# Antibody variants against a 2Fe-2S domain protein

The target is a 2Fe-2S iron-sulfur cluster binding domain-containing protein from Heliobacteriaceae.

Target sequence: MIPVTFVTHDGEISVQAAEGTTLLEAGLKNGVDIEYSCKDGRCGVCQVTVLEGEENLSEPDIDEVDELFDRIDDGVRLACKAVILGPVKIRVR

Starting antibody Fv, numbered sequentially along each chain: VH: EVQLVESGGGLVKPGGSLRLSCAASGFTLSDYNMHWVRQTPEKRLEWVATIIMRVNRTYFPDSVKGRFTISRDNAKNSLYLQMNSLRAEDTAVYYCARLGFYETADGPIVKVVWGQGTTVTVSS VL: DIVMTQTPLSLSVTPGQPASISCKSSQRLLGYDGNYLLNWYLQKPGQSPQLLIYYASNRNSGVPDRFSGSGSGTDFTLKISRVEAEDVGVYYCMQRLQAPLTFGGGTKVEIK

In silico complex, binder last:
Amino acid sequence: MIPVTFVTHDGEISVQAAEGTTLLEAGLKNGVDIEYSCKDGRCGVCQVTVLEGEENLSEPDIDEVDELFDRIDDGVRLACKAVILGPVKIRVR
Amino acid sequence: EVQLVESGGGLVKPGGSLRLSCAASGFTLSDYNMHWVRQTPEKRLEWVATIIMRVNRTYFPDSVKGRFTISRDNAKNSLYLQMNSLRAEDTAVYYCARLGFYETADGPIVKVVWGQGTTVTVSS
Amino acid sequence: DIVMTQTPLSLSVTPGQPASISCKSSQRLLGYDGNYLLNWYLQKPGQSPQLLIYYASNRNSGVPDRFSGSGSGTDFTLKISRVEAEDVGVYYCMQRLQAPLTFGGGTKVEIK
Repeated sequence: MIPVTFVTHDGEISVQAAEGTTLLEAGLKNGVDIEYSCKDGRCGVCQVTVLEGEENLSEPDIDEVDELFDRIDDGVRLACKAVILGPVKIRVR
Repeated sequence: EVQLVESGGGLVKPGGSLRLSCAASGFTLSDYNMHWVRQTPEKRLEWVATIIMRVNRTYFPDSVKGRFTISRDNAKNSLYLQMNSLRAEDTAVYYCARLGFYETADGPIVKVVWGQGTTVTVSS
Repeated sequence: DIVMTQTPLSLSVTPGQPASISCKSSQRLLGYDGNYLLNWYLQKPGQSPQLLIYYASNRNSGVPDRFSGSGSGTDFTLKISRVEAEDVGVYYCMQRLQAPLTFGGGTKVEIK
């Protein structure tokens, strides 16, 4: 199990996630209010900001890159595409 | 000190080719998206190329698509812009730039860097 | 393409007086992450552009607090509360929401 911290408007929510789950799955399972629509990276609704541990997420695929373009450098990821590989701290809108 | 230095500009006839280089120091080029932006004689800034380093995906505006390519040499920590089928309207100062920043728990860290530019003149 | 319209084209300002520069975009610059993806740059004579403001309102490190950015949606403003000689140059807004990255036409600021 991997520690994942979600920073929300109401404070921080710390969860334990199985390696290989997406940020969206981990957040929704634990009551984190992450917006989503398509769940396949084509709509861009599930954007989150990685505050710590971006290296502990899977590399973005082409769909994620095409949607986010240059903002990937800012640490923006799609929660529905980003797979948890290690500890990470995520800001949700 | 973080630095970008462009080179390879010069005078070229229409239809010709030119390869620009951008040497990075103080950071690892392959960790960041990189851009080429040009400044026309009228002082307008125009984006001309992006490489998304993590997936080696490139983007170009329609004005240069098919004529320009962007590449890198990680061993030399360098970025390149290959310009083919050059036209008079490609005359500009060409900058390489790192335009990103990233969020941290303590706030965003700005990673914006521009080079000094290299001049390309396309004229008969 | 997102069109960025910048006004005025030039300003001639008495030292110590305020200046205001407008940037309007043809569509909203709000990203799904909640940030307005609008940057302001200054290009001093003979230099490359330098970042002043990111996310519409945040000053870059080392930028004096006389510079402020504001705005939302499609309307953005850069203000200089008291113009100094070192502020001379051309100011550009840029949107970073989507490709193609597009810039305003620039505003030349001079001291009179």

Every structure and binding change here comes from a computational model, and none is measured.

## Heavy F101D

What happens when aspartate replaces the aromatic heavy F101 in CDR-H3?

Result: The modelled interface deteriorates, so the starting design remains the current lead. The backbone still hydrogen-bonds to target D74, but the ring that rested against that residue gives way to a negative charge, which probably repels it. Light R96 also loses its hydrogen bond to the backbone of target D70.

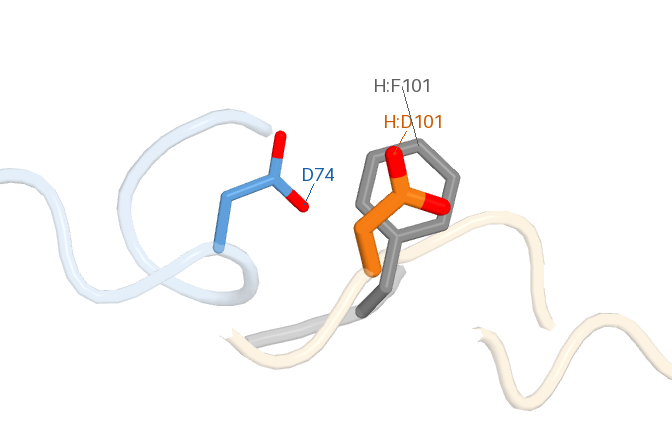
Heavy F101D beside target D74, with the old side chain in gray, the new one in orange and the target in blue. Each close-up shows one of several predicted models, with close polar atoms joined by dashes; the text counts only contacts that most of the models share.

## Heavy F101Y

How does tyrosine, which adds a hydroxyl to the ring, fare at heavy 101?

Result: The modelled interface is about as good as before, and phenylalanine stays. Some contact with target D74 is lost, though the heavy backbone still hydrogen-bonds to it. A neutral ring seems easier to accommodate here than an acid.

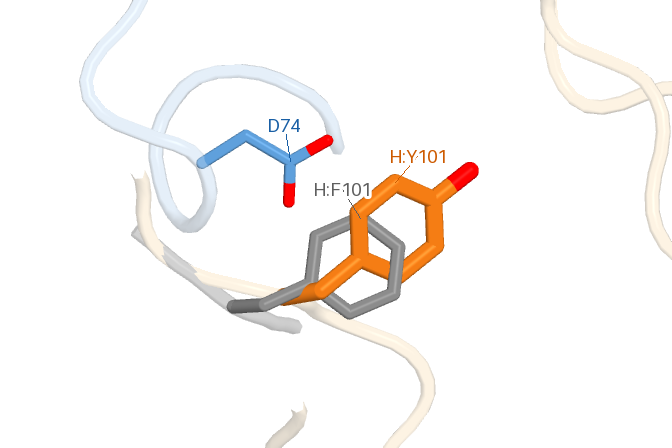
Heavy F101Y with target D74.

## Heavy Y102K

What if the next CDR-H3 residue, heavy Y102, becomes lysine?

Result: The modelled interface improves, making this variant the current lead. Tyrosine lay against target D74, whereas lysine forms a salt bridge with target E54. A flexible, positive side chain suits these acidic surroundings, although the benefit could come from removing the ring as well as from adding the charge.

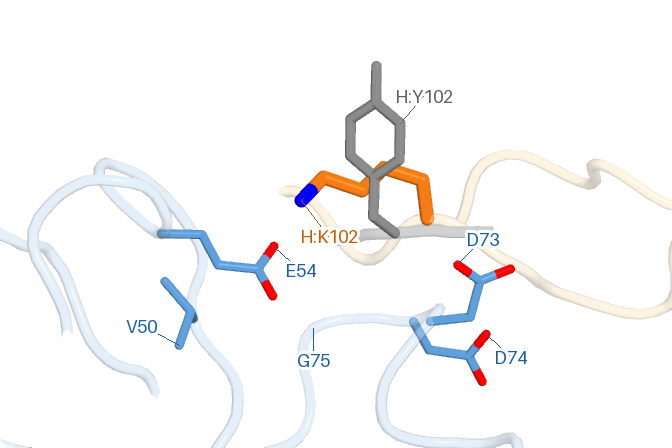
Heavy Y102K among target V50, E54, D73, D74 and G75.

## Heavy R54K

Does it matter whether arginine or lysine supplies the charge at heavy 54 in CDR-H2?

Result: Lysine leaves the modelled interface at much the same level, so arginine stays. The salt bridges to target E54 and E59 disappear, while contact with target P60 survives. A close approach to the positive target R77 also disappears, and that relief may offset the loss.

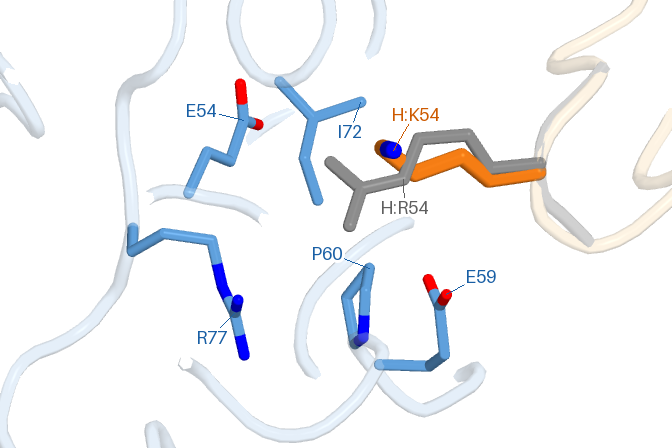
Heavy R54K with target E54, E59, P60, I72 and R77.

## Light R96L

What follows from putting leucine in place of light R96 in CDR-L3?

Result: The modelled interface deteriorates sharply, and the replacement is dropped. Arginine forms salt bridges with target D70 and D74 and hydrogen-bonds to the D70 backbone. Leucine can do neither and only grazes target R71. Heavy N33 loses its bond to that same backbone, suggesting that the arginine both balances the acids and steadies a network spanning the two antibody chains.

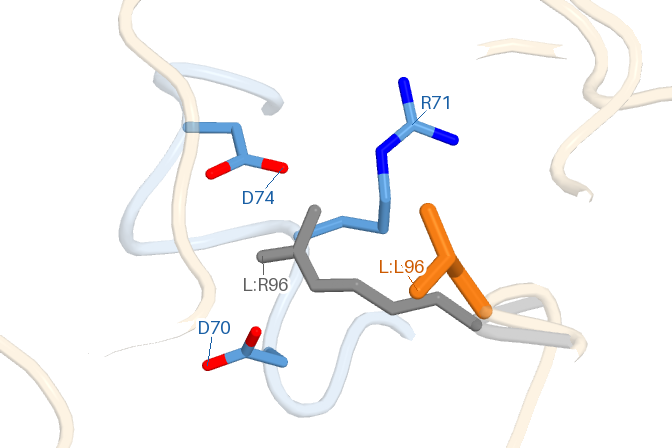
Light R96L with target D70, R71 and D74.

## Heavy K102A

What happens if heavy K102 is trimmed to alanine?

Result: The modelled interface holds about steady, and the current lead keeps lysine. Alanine has no lasting target contact, so the salt bridge to target E54 goes, as does the backbone bond between heavy E103 and target D74. The bridge thus appears dispensable, and the earlier gain may owe more to the removal of tyrosine.

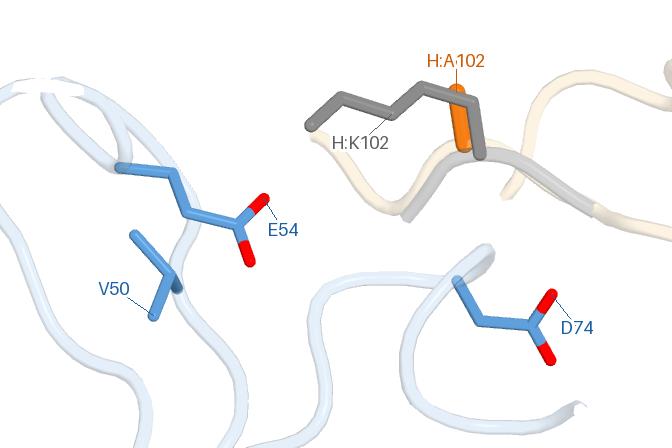
Heavy K102A with target V50, E54 and D74.

## Heavy G100R

How does the design respond to arginine in place of heavy G100 in CDR-H3?

Result: There is no clear change in the modelled interface's quality, so glycine stays. Glycine only skims target D73 and D74, while arginine lies against D73, pairs with its charge and hydrogen-bonds to its backbone. However, heavy N33 and light R96 lose their bonds to the backbone of target D70, perhaps cancelling the gain.

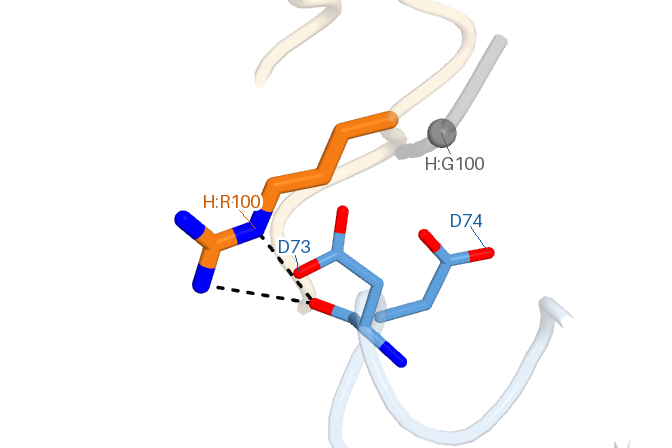
Heavy G100R beside target D73 and D74.

## Heavy D31Y

What does exchanging the acidic heavy D31 in CDR-H1 for tyrosine do?

Result: The modelled interface neither improves nor deteriorates, and aspartate is retained. Either residue makes only glancing contact with target D73, so this position may be too peripheral to matter much. Elsewhere, light R96 comes near the like charge of target R71.

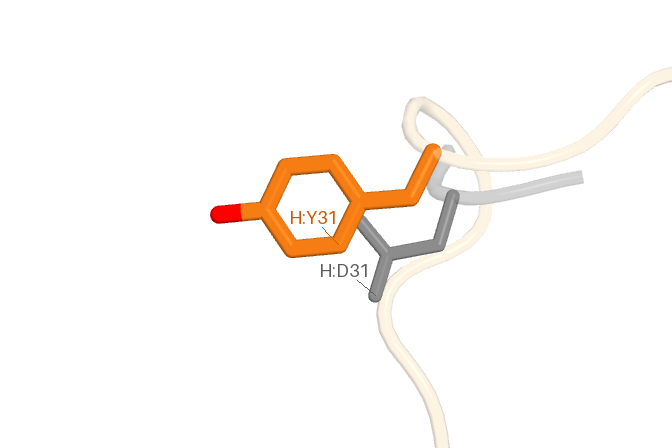
Heavy D31Y, with no target residue near enough to be drawn.

## Heavy F101I

What if heavy F101 in CDR-H3 becomes the branched, nonpolar isoleucine?

Result: This replacement improves the modelled interface and joins heavy K102 in the current lead. Both residues hydrogen-bond to target D74 through their backbone, so the contacts do not explain the gain. Since tyrosine makes little difference and aspartate does harm, a compact, uncharged side chain may suit the loop best.

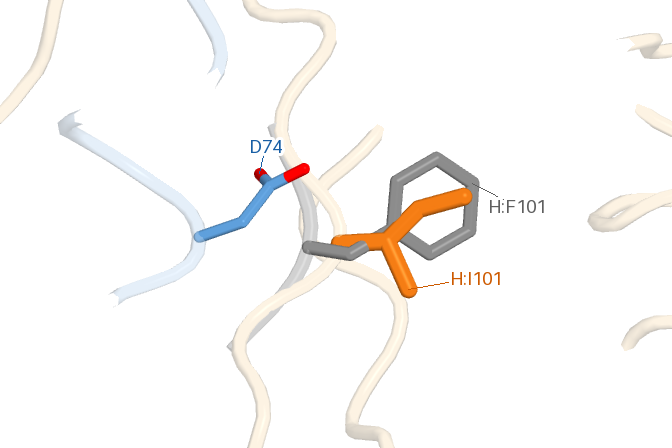
Heavy F101I beside target D74.

## Light Y32T

How does the smaller threonine compare with light Y32 in CDR-L1?

Result: The modelled interface comes out about even, and tyrosine stays. The ring covers target G44, V45 and Q47, whereas threonine reaches only Q47. Target R71 also loses a salt bridge with light D33 and gains a hydrogen bond to the light L97 backbone. The ring's broader coverage appears not to be essential.

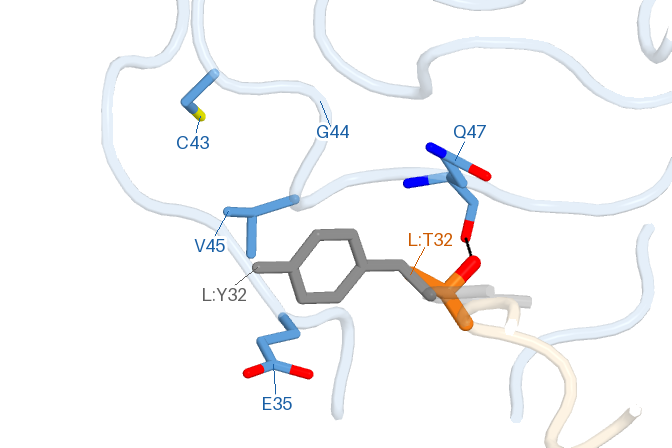
Light Y32T with target E35, C43, G44, V45 and Q47.

## Heavy I109E

What is the effect of glutamate in place of heavy I109 in CDR-H3?

Result: The modelled interface is essentially unchanged, and the replacement is not kept. Neither side chain makes sustained contact with the target. That probably explains why an acid is tolerated here but costly at heavy 101, next to target D74.

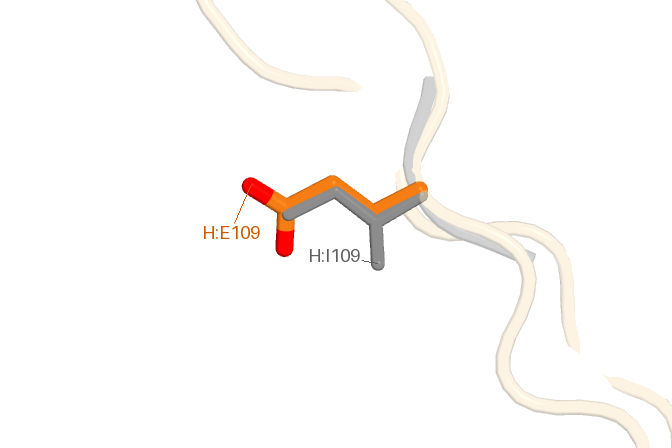
Heavy I109E, with no target residue close enough to show.

## Heavy A105G

What happens when heavy A105 in CDR-H3 loses its methyl group and becomes glycine?

Result: The modelled interface fares about the same, so alanine remains. Alanine rests against target E52, while glycine merely brushes target L51. The salt bridge from light D33 to target R71 also goes. Neither lost contact seems decisive.

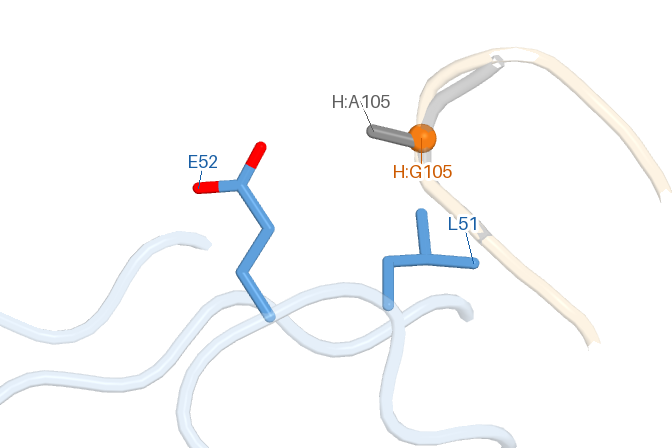
Heavy A105G beside target L51 and E52.

## Heavy A105V

And what if heavy A105 grows into valine?

Result: Again the modelled interface stays level, and the current lead is unchanged. Valine touches target L51 as well as E52, without a clear benefit. With glycine, alanine and valine performing alike, this position appears permissive toward small residues.

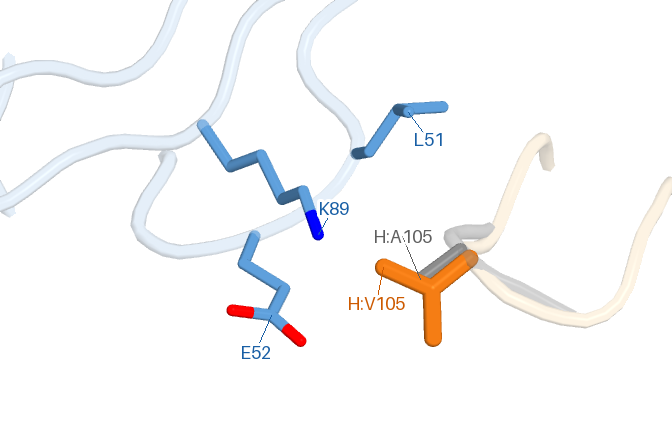
Heavy A105V with target L51, E52 and K89.

## Heavy H35K

How does a positively charged lysine do in place of heavy H35 in CDR-H1?

Result: With lysine the modelled interface deteriorates, so histidine stays. Histidine sits against target D70 and hydrogen-bonds to it. Lysine makes a salt bridge instead, but heavy N33 loses hydrogen bonds to target D70 and D73, and heavy I52 loses contact with target F69. Although heavy K102 gains a bond to the target V50 backbone, the disturbed local fit probably outweighs the additions.

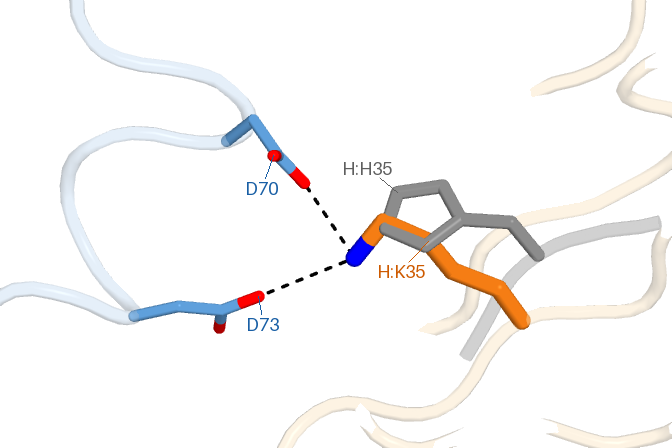
Heavy H35K with target D70 and D73.

## Heavy Y59M

What comes of replacing heavy Y59 in CDR-H2 with methionine?

Result: The modelled interface shows little net change, and tyrosine is kept. Methionine preserves contact with target F69 but gives up contact with target V65 and the hydrogen bond to target D66. New contacts from heavy V55 to target P60 and from heavy R57 to target V65 may compensate.

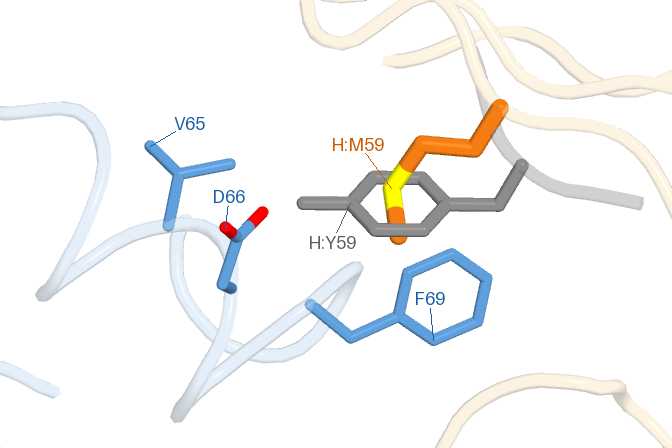
Heavy Y59M with target V65, D66 and F69.

## Light L37Y

What does tyrosine do in place of light L37 in CDR-L1?

Result: The modelled interface improves, and this variant becomes the current lead. Both side chains lie against target R71, so the contact changes occur nearby. Light Y55 gains a hydrogen bond to target D74, and the backbones of light Y32 and L97 gain bonds to target Q47 and R71, respectively. Light R96 loses its bond to the target D70 backbone. The larger ring may seat the light-chain loops more favorably overall.

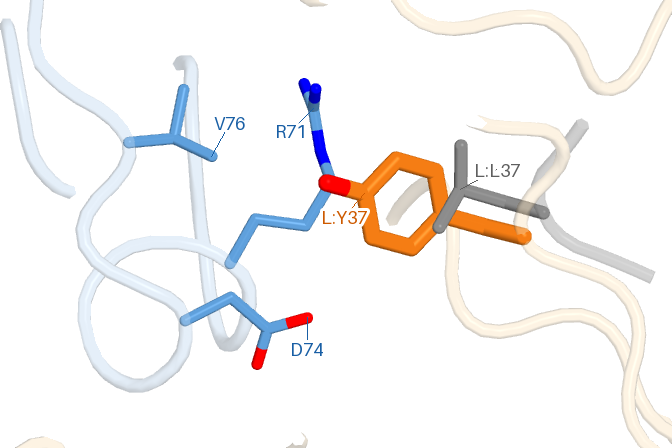
Light L37Y with target R71, D74 and V76.

## Heavy V55K

What if lysine replaces the nonpolar heavy V55 in CDR-H2?

Result: On balance the modelled interface is no better or worse, so valine stays. Lysine keeps contact with target V65, leaves target I62 and hydrogen-bonds to the target P60 backbone. Nearby shifts may cancel out: heavy M53 now touches target I72, for example, while heavy R54 loses its salt bridge to target E54.

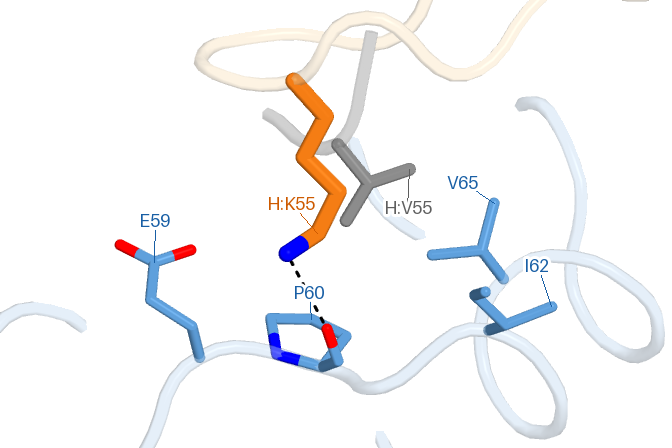
Heavy V55K with target E59, P60, I62 and V65.

## Heavy F101I, heavy Y102K and light L37Y together

The best design in the series carries these three replacements, and its modelled interface, which is predicted with confidence, improves greatly over the start.

Final sequence: VH: EVQLVESGGGLVKPGGSLRLSCAASGFTLSDYNMHWVRQTPEKRLEWVATIIMRVNRTYFPDSVKGRFTISRDNAKNSLYLQMNSLRAEDTAVYYCARLGIKETADGPIVKVVWGQGTTVTVSS VL: DIVMTQTPLSLSVTPGQPASISCKSSQRLLGYDGNYYLNWYLQKPGQSPQLLIYYASNRNSGVPDRFSGSGSGTDFTLKISRVEAEDVGVYYCMQRLQAPLTFGGGTKVEIK

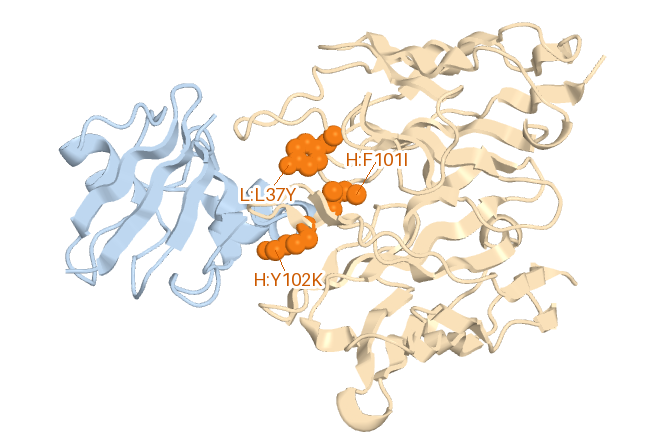
The whole final complex, with the target in pale blue, the antibody in pale orange and side chains that differ from the start as orange spheres.

## What this target wants from a binder

The predictions favor a well-fitted polar network around target D70, D73 and D74. Arginine at light 96 has the strongest support, and histidine is preferred to lysine at heavy 35. Heavy N33 and the CDR-H3 backbone add hydrogen bonds.

Beside this network, the model prefers nonpolar isoleucine at heavy 101, lysine or alanine at heavy 102, and tyrosine at light 37 against target R71.

The predicted interface also covers target F69 with heavy W47, T50, I52 and Y59 and light A99 and L101. Heavy R57 pairs with target D66, and heavy E103 with target R91. These contacts suggest a need for a largely nonpolar pocket and complementary charges, though of these positions only heavy 59 is varied, and it accepts methionine. Heavy 31, 54, 55, 100, 105 and 109 and light 32 likewise tolerate the replacements tried.

The predictions argue against an acid at heavy 101, a nonpolar replacement for light R96, and new salt bridges that come at the expense of the hydrogen bonds around target D70.